# Changes to an antibody against a TusA family sulfurtransferase

The target is a TusA family sulfurtransferase from an unclassified Mesorhizobium, or possibly one domain of it. The site combines a helical face, where hydrophobic and acidic side chains mix, with neighboring loops and a few strand residues.

Target: MAGGTAVYDLKGLNCPLPVLKAKKRLARMQPGSRLWLETTDPLAVIDIPAFCSDAGHQLIETAAVSGGHRFLVERGGTI

Starting antibody Fv: VH: EVQLVESGGGLVQPGGSLRLSCAASGFTLSKYLMHWVRQAPGKGLEWVASIVNRVGITSYADSVKGRFTISADTSKNTAYLQMNSLRAEDTAVYYCARINSRYRLQSGDSGSGYWGQGTLVTVSS VL: DIQMTQSPSSLSASVGDRVTITCRASQSDERLEVAWYQQKPGKAPKLLIYSTDNLESGVPSRFSGSRSGTDFTLTISSLQPEDFATYYCQQLDVNLSWTFGQGTKVELK

Predicted structure:
Amino acid sequence: MAGGTAVYDLKGLNCPLPVLKAKKRLARMQPGSRLWLETTDPLAVIDIPAFCSDAGHQLIETAAVSGGHRFLVERGGTI
Amino acid sequence: EVQLVESGGGLVQPGGSLRLSCAASGFTLSKYLMHWVRQAPGKGLEWVASIVNRVGITSYADSVKGRFTISADTSKNTAYLQMNSLRAEDTAVYYCARINSRYRLQSGDSGSGYWGQGTLVTVSS
Amino acid sequence: DIQMTQSPSSLSASVGDRVTITCRASQSDERLEVAWYQQKPGKAPKLLIYSTDNLESGVPSRFSGSRSGTDFTLTISSLQPEDFATYYCQQLDVNLSWTFGQGTKVELK
């Protein structure tokens, strides 16, 4: 668990499931709040950034981790 | 219409350098996983390098690490492969390619995979 | 790194035959996905199957992909004259590293 920022565990899921689950979770968060997404599907490095752009969320950070990637996403202000 | 056009191939001596270009049209290159794949005459396909420019991730085959650099220029919608310290075994047709996005396909977006027609690099004394 | 061992390296077949090409992954990973490509001489590869069993747009339905354990299979249900070509499997590693099988040449008997 990252201290202070919630982590949403999406490991073991193949696209598009990480995006669909992240979409639902982010929709119920306050604008400006942040969430780590943890994934293992290599295609997440395409799909998560595309989702953020489409939905108006800001992708703050992308990092390689053991067995996958994690993405720090800031919930956009538009509903 | 999606298109990828490679250029910059040619004849070069061992130890030399070349820069290949992959000009993209019909999509925003930086949003996709782009790669270079090569094929030596009469041989199979060999992956060389990949980039997701939007998130700053690159990856290289062991055979080219430290010699080749993949990059992209968003203002020109173009990917590049800088090849240094070229060897005879680097002789091949070099293709650039775009991978399908599964999310965009599920949402009705045209995320089909595409390949360019290739550019020939010959490394010979 | 995962190695993909493709078999056979070549085969001879007649129009109308059912053709099966296999790629075996060196490691068991439930999340592993494979793409299949067709290549004709002097041409760029053409994507046929993505994510193991999904048919690319515009590809005839006689092409299909499947998986059993570490074995990934491309099947052509009834070979057509335009299907004589070389076929490659390809996988994408989580570290964005790629591996191609060595190819299977399908020739007219």
């Amino acid at each position: 668990m990252a201290g202070g920022t919630a982590v949403y565990d999406l490991k073991g899921l193949n696209c598009p499931l990480p995006v669909l689950k992240a979409k639902k979770r982010l929709a119920r968060m306050q604008p400006g709040s942040r969430l780590w997404l943890e994934t293992t599907d290599p295609l997440a490095v395409i799909d998560i950034p595309a989702f953020c752009s489409d939905a108006g969320h800001q992708l703050i950070e992308t990092a390689a981790v053991s067995g996958g990637h994690r993405f720090l996403v800031e919930r956009g202000g538009t509903i | 219409e999606v298109q990828l056009v490679e250029s910059g191939g040619g004849l070069v001596q061992p130890g030399g350098s070349l820069r290949l270009s992959c000009a993209a049209s019909g999509f925003t290159l930086s949003k996709y996983l782009m790669h270079w794949v090569r094929q030596a005459p009469g041989k199979g396909l060999e992956w060389v390098a990949s980039i997701v420019n939007r998130v700053g991730i690159t990856s290289y085959a062991d055979s080219v690490k430290g010699r080749f650099t993949i990059s992209a220029d968003t203002s020109k919608n173009t990917a590049y492969l800088q090849m240094n310290s070229l060897r005879a075994e680097d002789t091949a047709v070099y293709y650039c390619a775009r991978i399908n996005s599964r999310y965009r396909l599920q949402s009705g977006d045209s995320g089909s995979g595409y390949w360019g027609q290739g550019t020939l690099v010959t490394v010979s004394s | 790194d995962i190695q993909m061992t493709q078999s056979p390296s070549s085969l001879s077949a007649s129009v109308g035959d059912r053709v099966t090409i296999t790629c075996r992954a060196s490691q068991s990973d439930e999340r592993l996905e494979v793409a299949w490509y067709q290549q004709k001489p002097g041409k760029a590869p053409k994507l046929l199957i993505y994510s193991t069993d999904n048919l690319e747009s515009g590809v005839p339905s006689r092409f299909s992909g499947s998986r059993s354990g570490t074995d990934f299979t491309l099947t052509i249900s009834s070979l057509q004259p335009e299907d004589f070509a070389t076929y490659y499997c390809q996988q994408l590693d989580v570290n964005l590293s790629w591996t191609f099988g060595q190819g299977t040449k399908v020739e007219l008997k």

All structures and binding effects here were computed, and none was measured. Numbering runs sequentially along each chain.

## Step 1: heavy-chain I99Y + light-chain R31Q

Heavy-chain I99 grazed target L43 and I46, while light-chain R31 lay against target G12 and hydrogen-bonded to T40. With both changed, the modelled interface improved, and this became the working design.

Y99 rested on target L43. Q31 kept the arginine's contacts and added hydrogen bonds to the target's L13 backbone and, through both side chain and backbone, to N14. Heavy-chain Y103 lost a backbone hydrogen bond to target D47, and heavy-chain R104 its salt bridge to D54. The new amide network plausibly offset those losses, though neither change was tested alone.

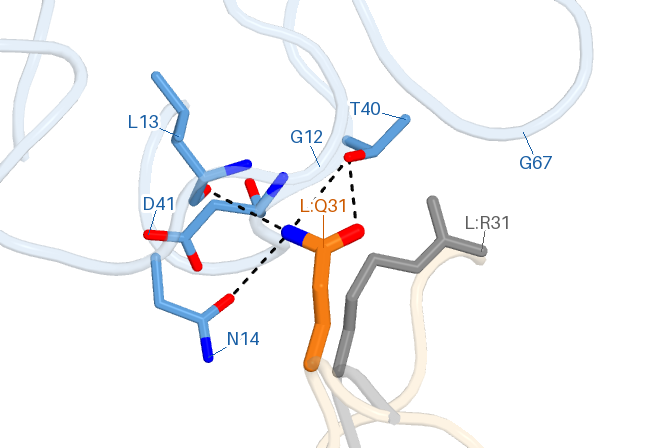
Light-chain R31Q, with the old side chain gray, the new one orange, and target residues including G12, L13, N14 and T40 blue. These views use one predicted model apiece and draw its polar contacts as dashes; the text follows the consensus of the predictions, so the two can differ.

## Step 2: heavy-chain Y99V

Valine replaced the tyrosine resting on target L43. The modelled interface deteriorated sharply, with no reliable pose. Valine may have been too short to preserve that contact.

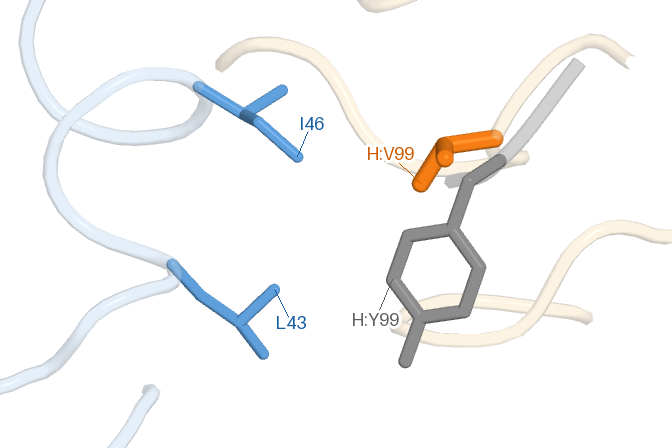
Heavy-chain Y99V on the earlier pose, beside target L43 and I46.

## Step 3: heavy-chain I57T + light-chain Q31S

Heavy-chain I57 touched target V45, and light-chain Q31 bonded to target L13, N14 and T40. The pair was computed to be very unfavorable, leaving the binding mode uncertain. Threonine offers less hydrophobic surface and serine less reach, so either could have been responsible.

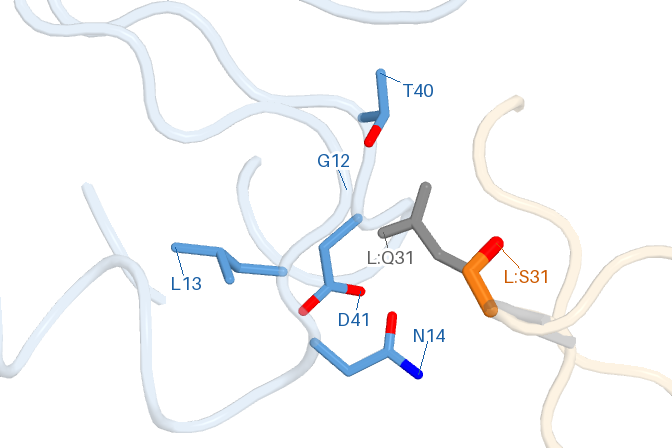
Light-chain Q31S on the earlier pose, beside target L13, N14 and T40.

## Step 4: heavy-chain Y103E

Y103 lay across target V19, D47, A50 and F51 and hydrogen-bonded to D54. Glutamate scored far below the working design and gave no dependable complex. It probably sacrificed the ring's packing while bringing negative charge near two aspartates.

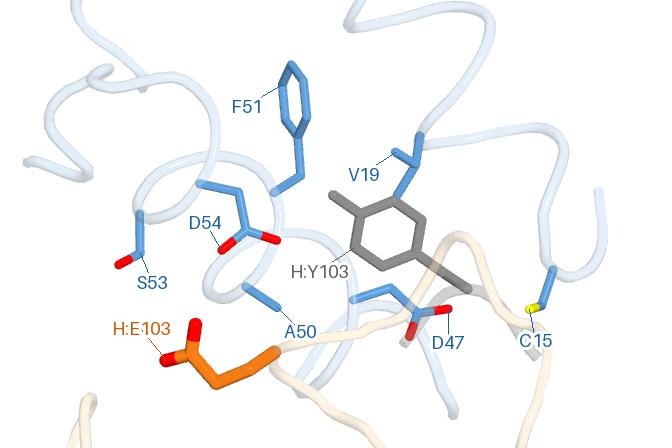
Heavy-chain Y103E on the earlier pose, among target V19, D47, F51 and D54.

## Step 5: heavy-chain L33Y

L33 sat against target I46. Tyrosine was predicted to be very harmful, and the antibody could not be placed with confidence. The larger ring may have crowded a close aliphatic contact.

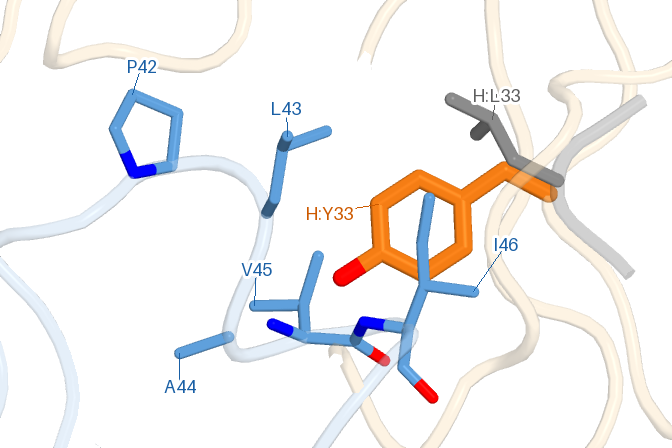
Heavy-chain L33Y on the earlier pose, near target L43, V45 and I46.

## Step 6: heavy-chain R102K + S107R

R102 brushed target C15 and P16, and S107 just reached target D54. The modelled interaction got much weaker. Arginine near an aspartate looks attractive, but no trustworthy pose emerged, and such light contacts do not explain the loss.

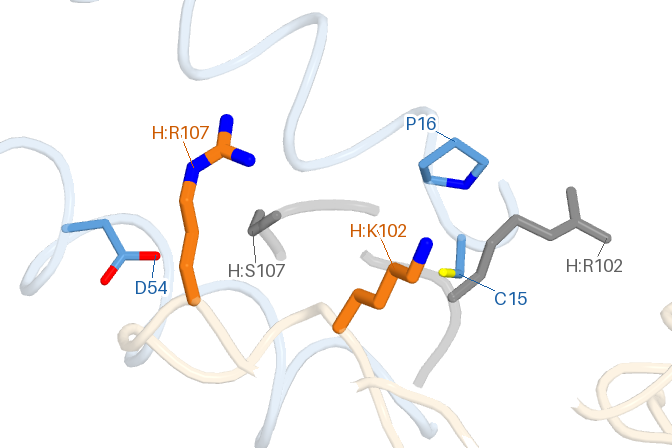
Heavy-chain R102K + S107R on the earlier pose, with target C15, P16 and D54.

## Step 7: light-chain Q31N

This change shortened by one methylene the residue bonded to target L13, N14 and T40. It was computed to be strongly unfavorable, with an uncertain pose. Since the amide was retained, the network likely depended on glutamine's reach.

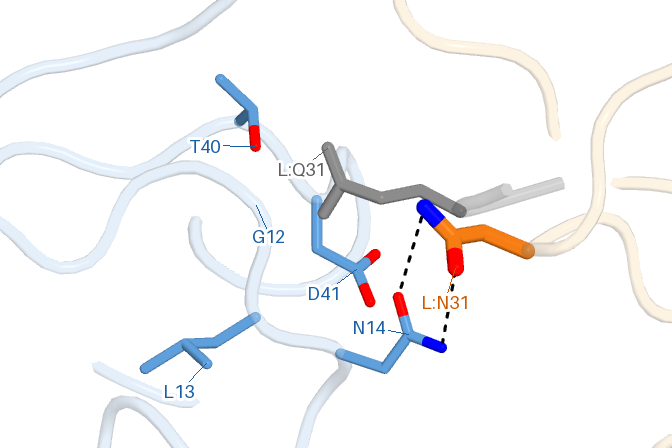
Light-chain Q31N beside target L13, N14 and T40.

## Step 8: light-chain L96E

L96 covered target P42 and V45. With glutamate the modelled interface deteriorated badly, and no clear arrangement remained. Burying a carboxylate against that nonpolar patch was presumably costly.

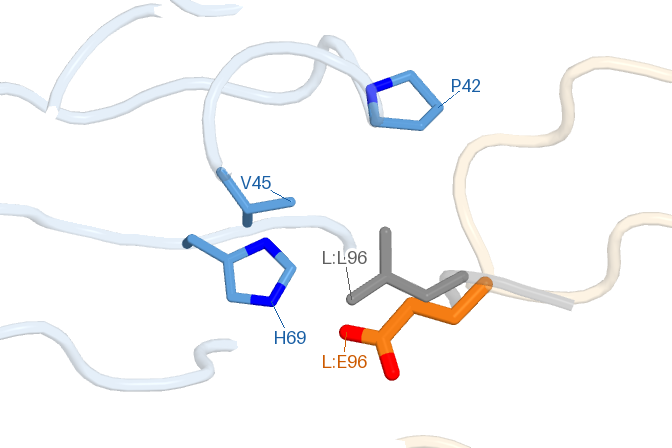
Light-chain L96E on the earlier pose, near target P42, V45 and H69.

## Step 9: light-chain E30K

In the working design, still that of step 1, E30 made only glancing contact with target N14. Lysine was predicted to be helpful and was kept. It found no steady partner on the target, so the contacts do not explain the gain, although longer-range electrostatics might.

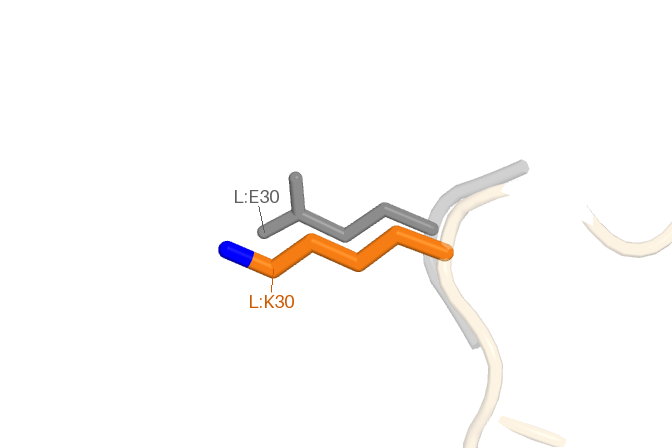
Light-chain E30K, with no target residue close enough to draw.

## Step 10: heavy-chain I57L

I57 leaned on target V45. Leucine was predicted to be harmless but offered no clear gain, so isoleucine stayed. L57 also touched V45, while light-chain L92 gained contact with target L43 and heavy-chain V52 lost its contact with V45. Either aliphatic shape seemed adequate.

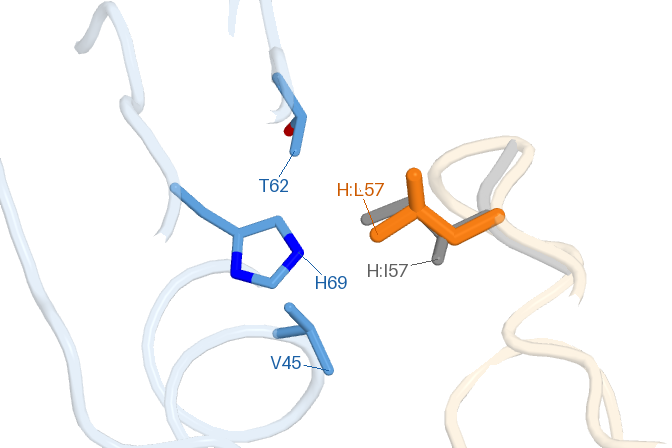
Heavy-chain I57L near target V45, T62 and H69.

## Step 11: heavy-chain S101K

S101 nestled against target L43 and I46 and hydrogen-bonded to D47. Lysine scored below the working design.

K101 only grazed I46 and formed no salt bridge with D47. Heavy-chain Y103 gained contact with target A50 and hydrogen bonds to D47 and D54, while heavy-chain R104 came off A50. That rearrangement apparently did not make up for losing the small, well-placed hydroxyl.

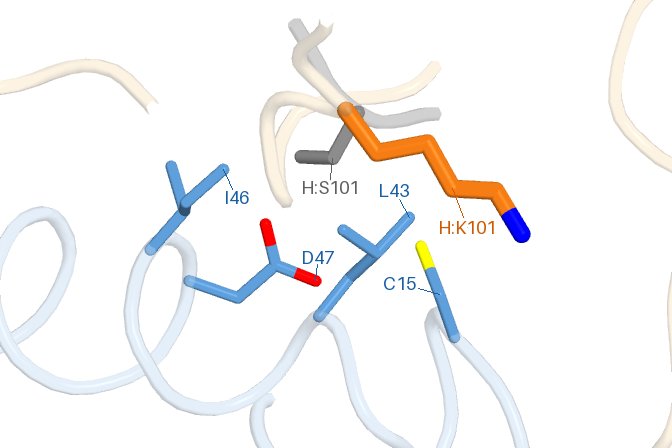
Heavy-chain S101K near target L43, I46 and D47.

## Step 12: light-chain Q31L

Leucine replaced the glutamine bonded to target L13, N14 and T40. The modelled interaction became far weaker, without a reliable pose. Leucine has similar bulk but no side-chain hydrogen bonding, which suggests that polarity mattered here as well as length.

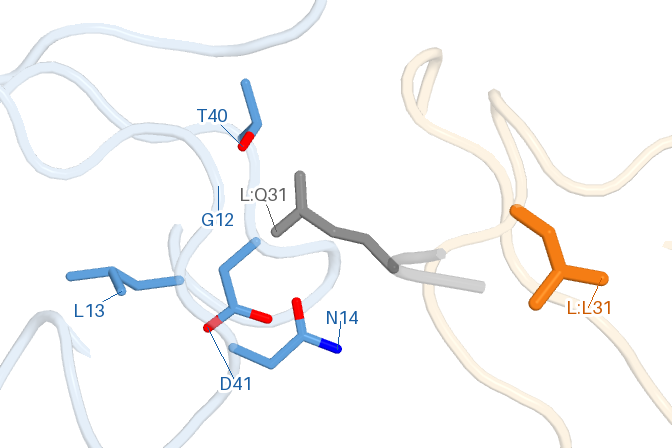
Light-chain Q31L on the earlier pose, beside target L13, N14 and T40.

## Step 13: heavy-chain S101Y

Tyrosine took the place of the serine beside target L43, I46 and D47. This was predicted to be very harmful, and the pose was left unresolved. A hydroxyl at the end of a large ring probably could not stand in for serine's.

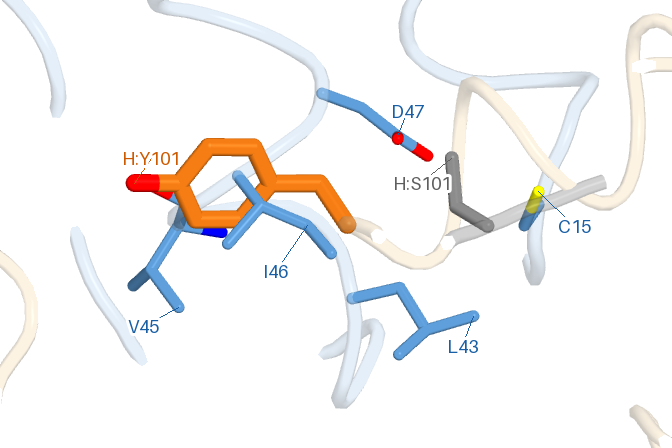
Heavy-chain S101Y on the earlier pose, near target L43, I46 and D47.

## Step 14: heavy-chain S101R

The same serine, with its hydrogen bond to target D47, became arginine. The variant scored far below the working design. R101 lay on target I46 and A50 without pairing with D47. Heavy-chain R104 lost contact with A50, and light-chain W98 with target L43. All three replacements were larger than serine, pointing to limited room.

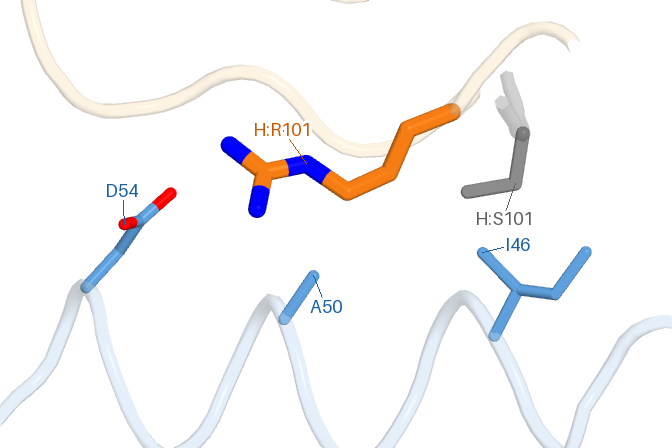
Heavy-chain S101R, with the old binder laid onto the new pose, near target I46, A50 and D54.

## Step 15: heavy-chain Y99V + S107L

Y99 rested on target L43, while S107 now had no steady target contact. Together the changes were computed to be favorable, and both were carried forward.

V99 only skimmed target L43 and I46, and L107 brushed D54. Heavy-chain R54 gained a hydrogen bond to target S53, heavy-chain Y103 reached target P16, and light-chain L92 reached target P42, although light-chain W98 left L43.

Y99V alone had been predicted to be very harmful in step 2. The difference could reflect S107L, the light-chain E30K adopted in between, or both, perhaps through a reseating of the loops.

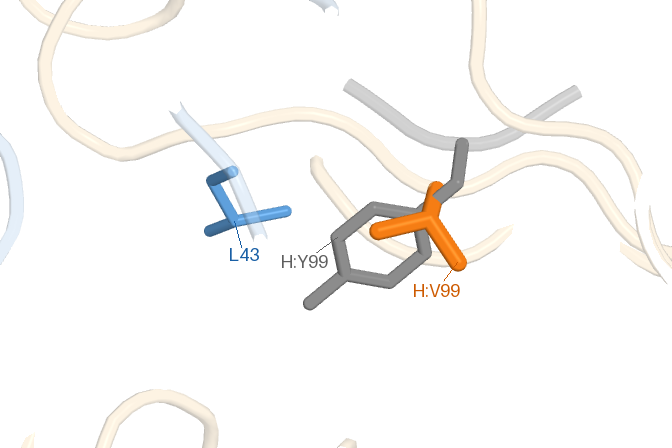
Heavy-chain Y99V beside target L43.

## Step 16: heavy-chain G113V

G113 had no lasting contact with the target. The modelled interface improved with valine, which joined the working design. V113 made no steady contact either, so the effect was presumably indirect, possibly a stiffening of CDR-H3.

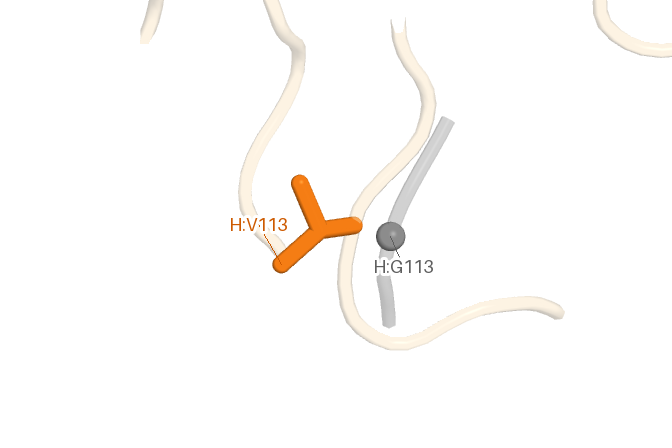
Heavy-chain G113V, with no target residue close enough to draw.

## Step 17: heavy-chain Y32S + V55T

Y32 grazed target I46, and V55 bridged target P49 and T62. The modelled interaction got weaker, and the pair was dropped.

S32 still grazed I46, but T55 kept only T62. Heavy-chain I57 lost target V45, heavy-chain Y103 lost its packing against target D47, and light-chain L96 lost target P42. Threonine's polarity may have loosened the hydrophobic contact, or removing the ring may have unsettled nearby loops.

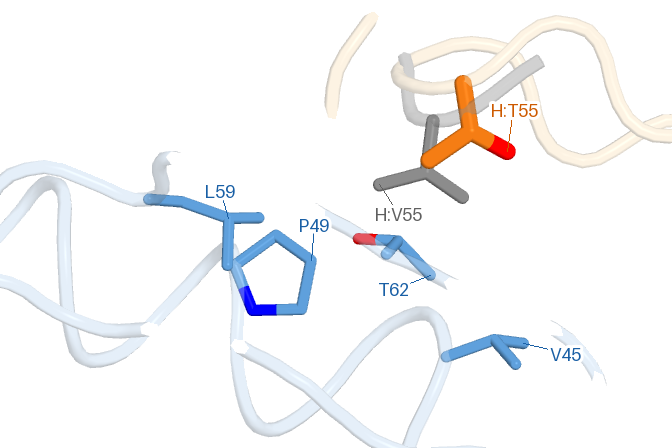
Heavy-chain V55T near target V45, P49, L59 and T62.

## The resulting design and what the target wants

The best design came from step 16 and carried heavy-chain I99V + S107L + G113V with light-chain E30K + R31Q. It scored far above the start in predicted binding, with a confidently modelled interface.

Final Fv: VH: EVQLVESGGGLVQPGGSLRLSCAASGFTLSKYLMHWVRQAPGKGLEWVASIVNRVGITSYADSVKGRFTISADTSKNTAYLQMNSLRAEDTAVYYCARVNSRYRLQLGDSGSVYWGQGTLVTVSS VL: DIQMTQSPSSLSASVGDRVTITCRASQSDKQLEVAWYQQKPGKAPKLLIYSTDNLESGVPSRFSGSRSGTDFTLTISSLQPEDFATYYCQQLDVNLSWTFGQGTKVELK

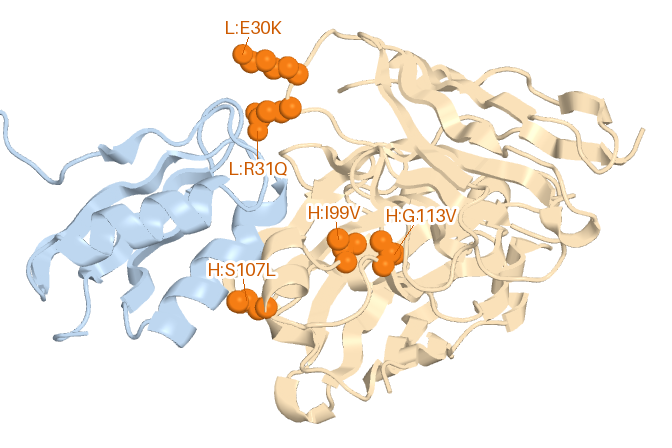
The final complex, with the target pale blue, the binder pale orange, and side chains that differ from the start as orange spheres.

At the target's L13, N14 and T40, the predictions favor an amide with glutamine's reach at light-chain position 31, accompanied by light-chain E33 bonding to N14. Beside target D47 they favor the small hydroxyl of heavy-chain S101 and the ring of heavy-chain Y103, which also covers target V19.

Over the target's P42, L43, V45, I46 and P49, they favor medium-sized aliphatic side chains: heavy-chain L33, V52, V55 and I57 (or leucine), and light-chain L92 and L96. Heavy-chain R54 adds hydrogen bonds to target S53 and the P49 backbone.

The predictions argue against extra bulk at heavy-chain 33 and 101, glutamate at heavy-chain 103 or light-chain 96, and shorter or nonpolar residues at light-chain 31. A nearby target aspartate is not sufficient reason to add a positive charge. Positions with little direct contact can still yield predicted gains, but as heavy-chain 99 showed, they need to be judged in the context of the whole design.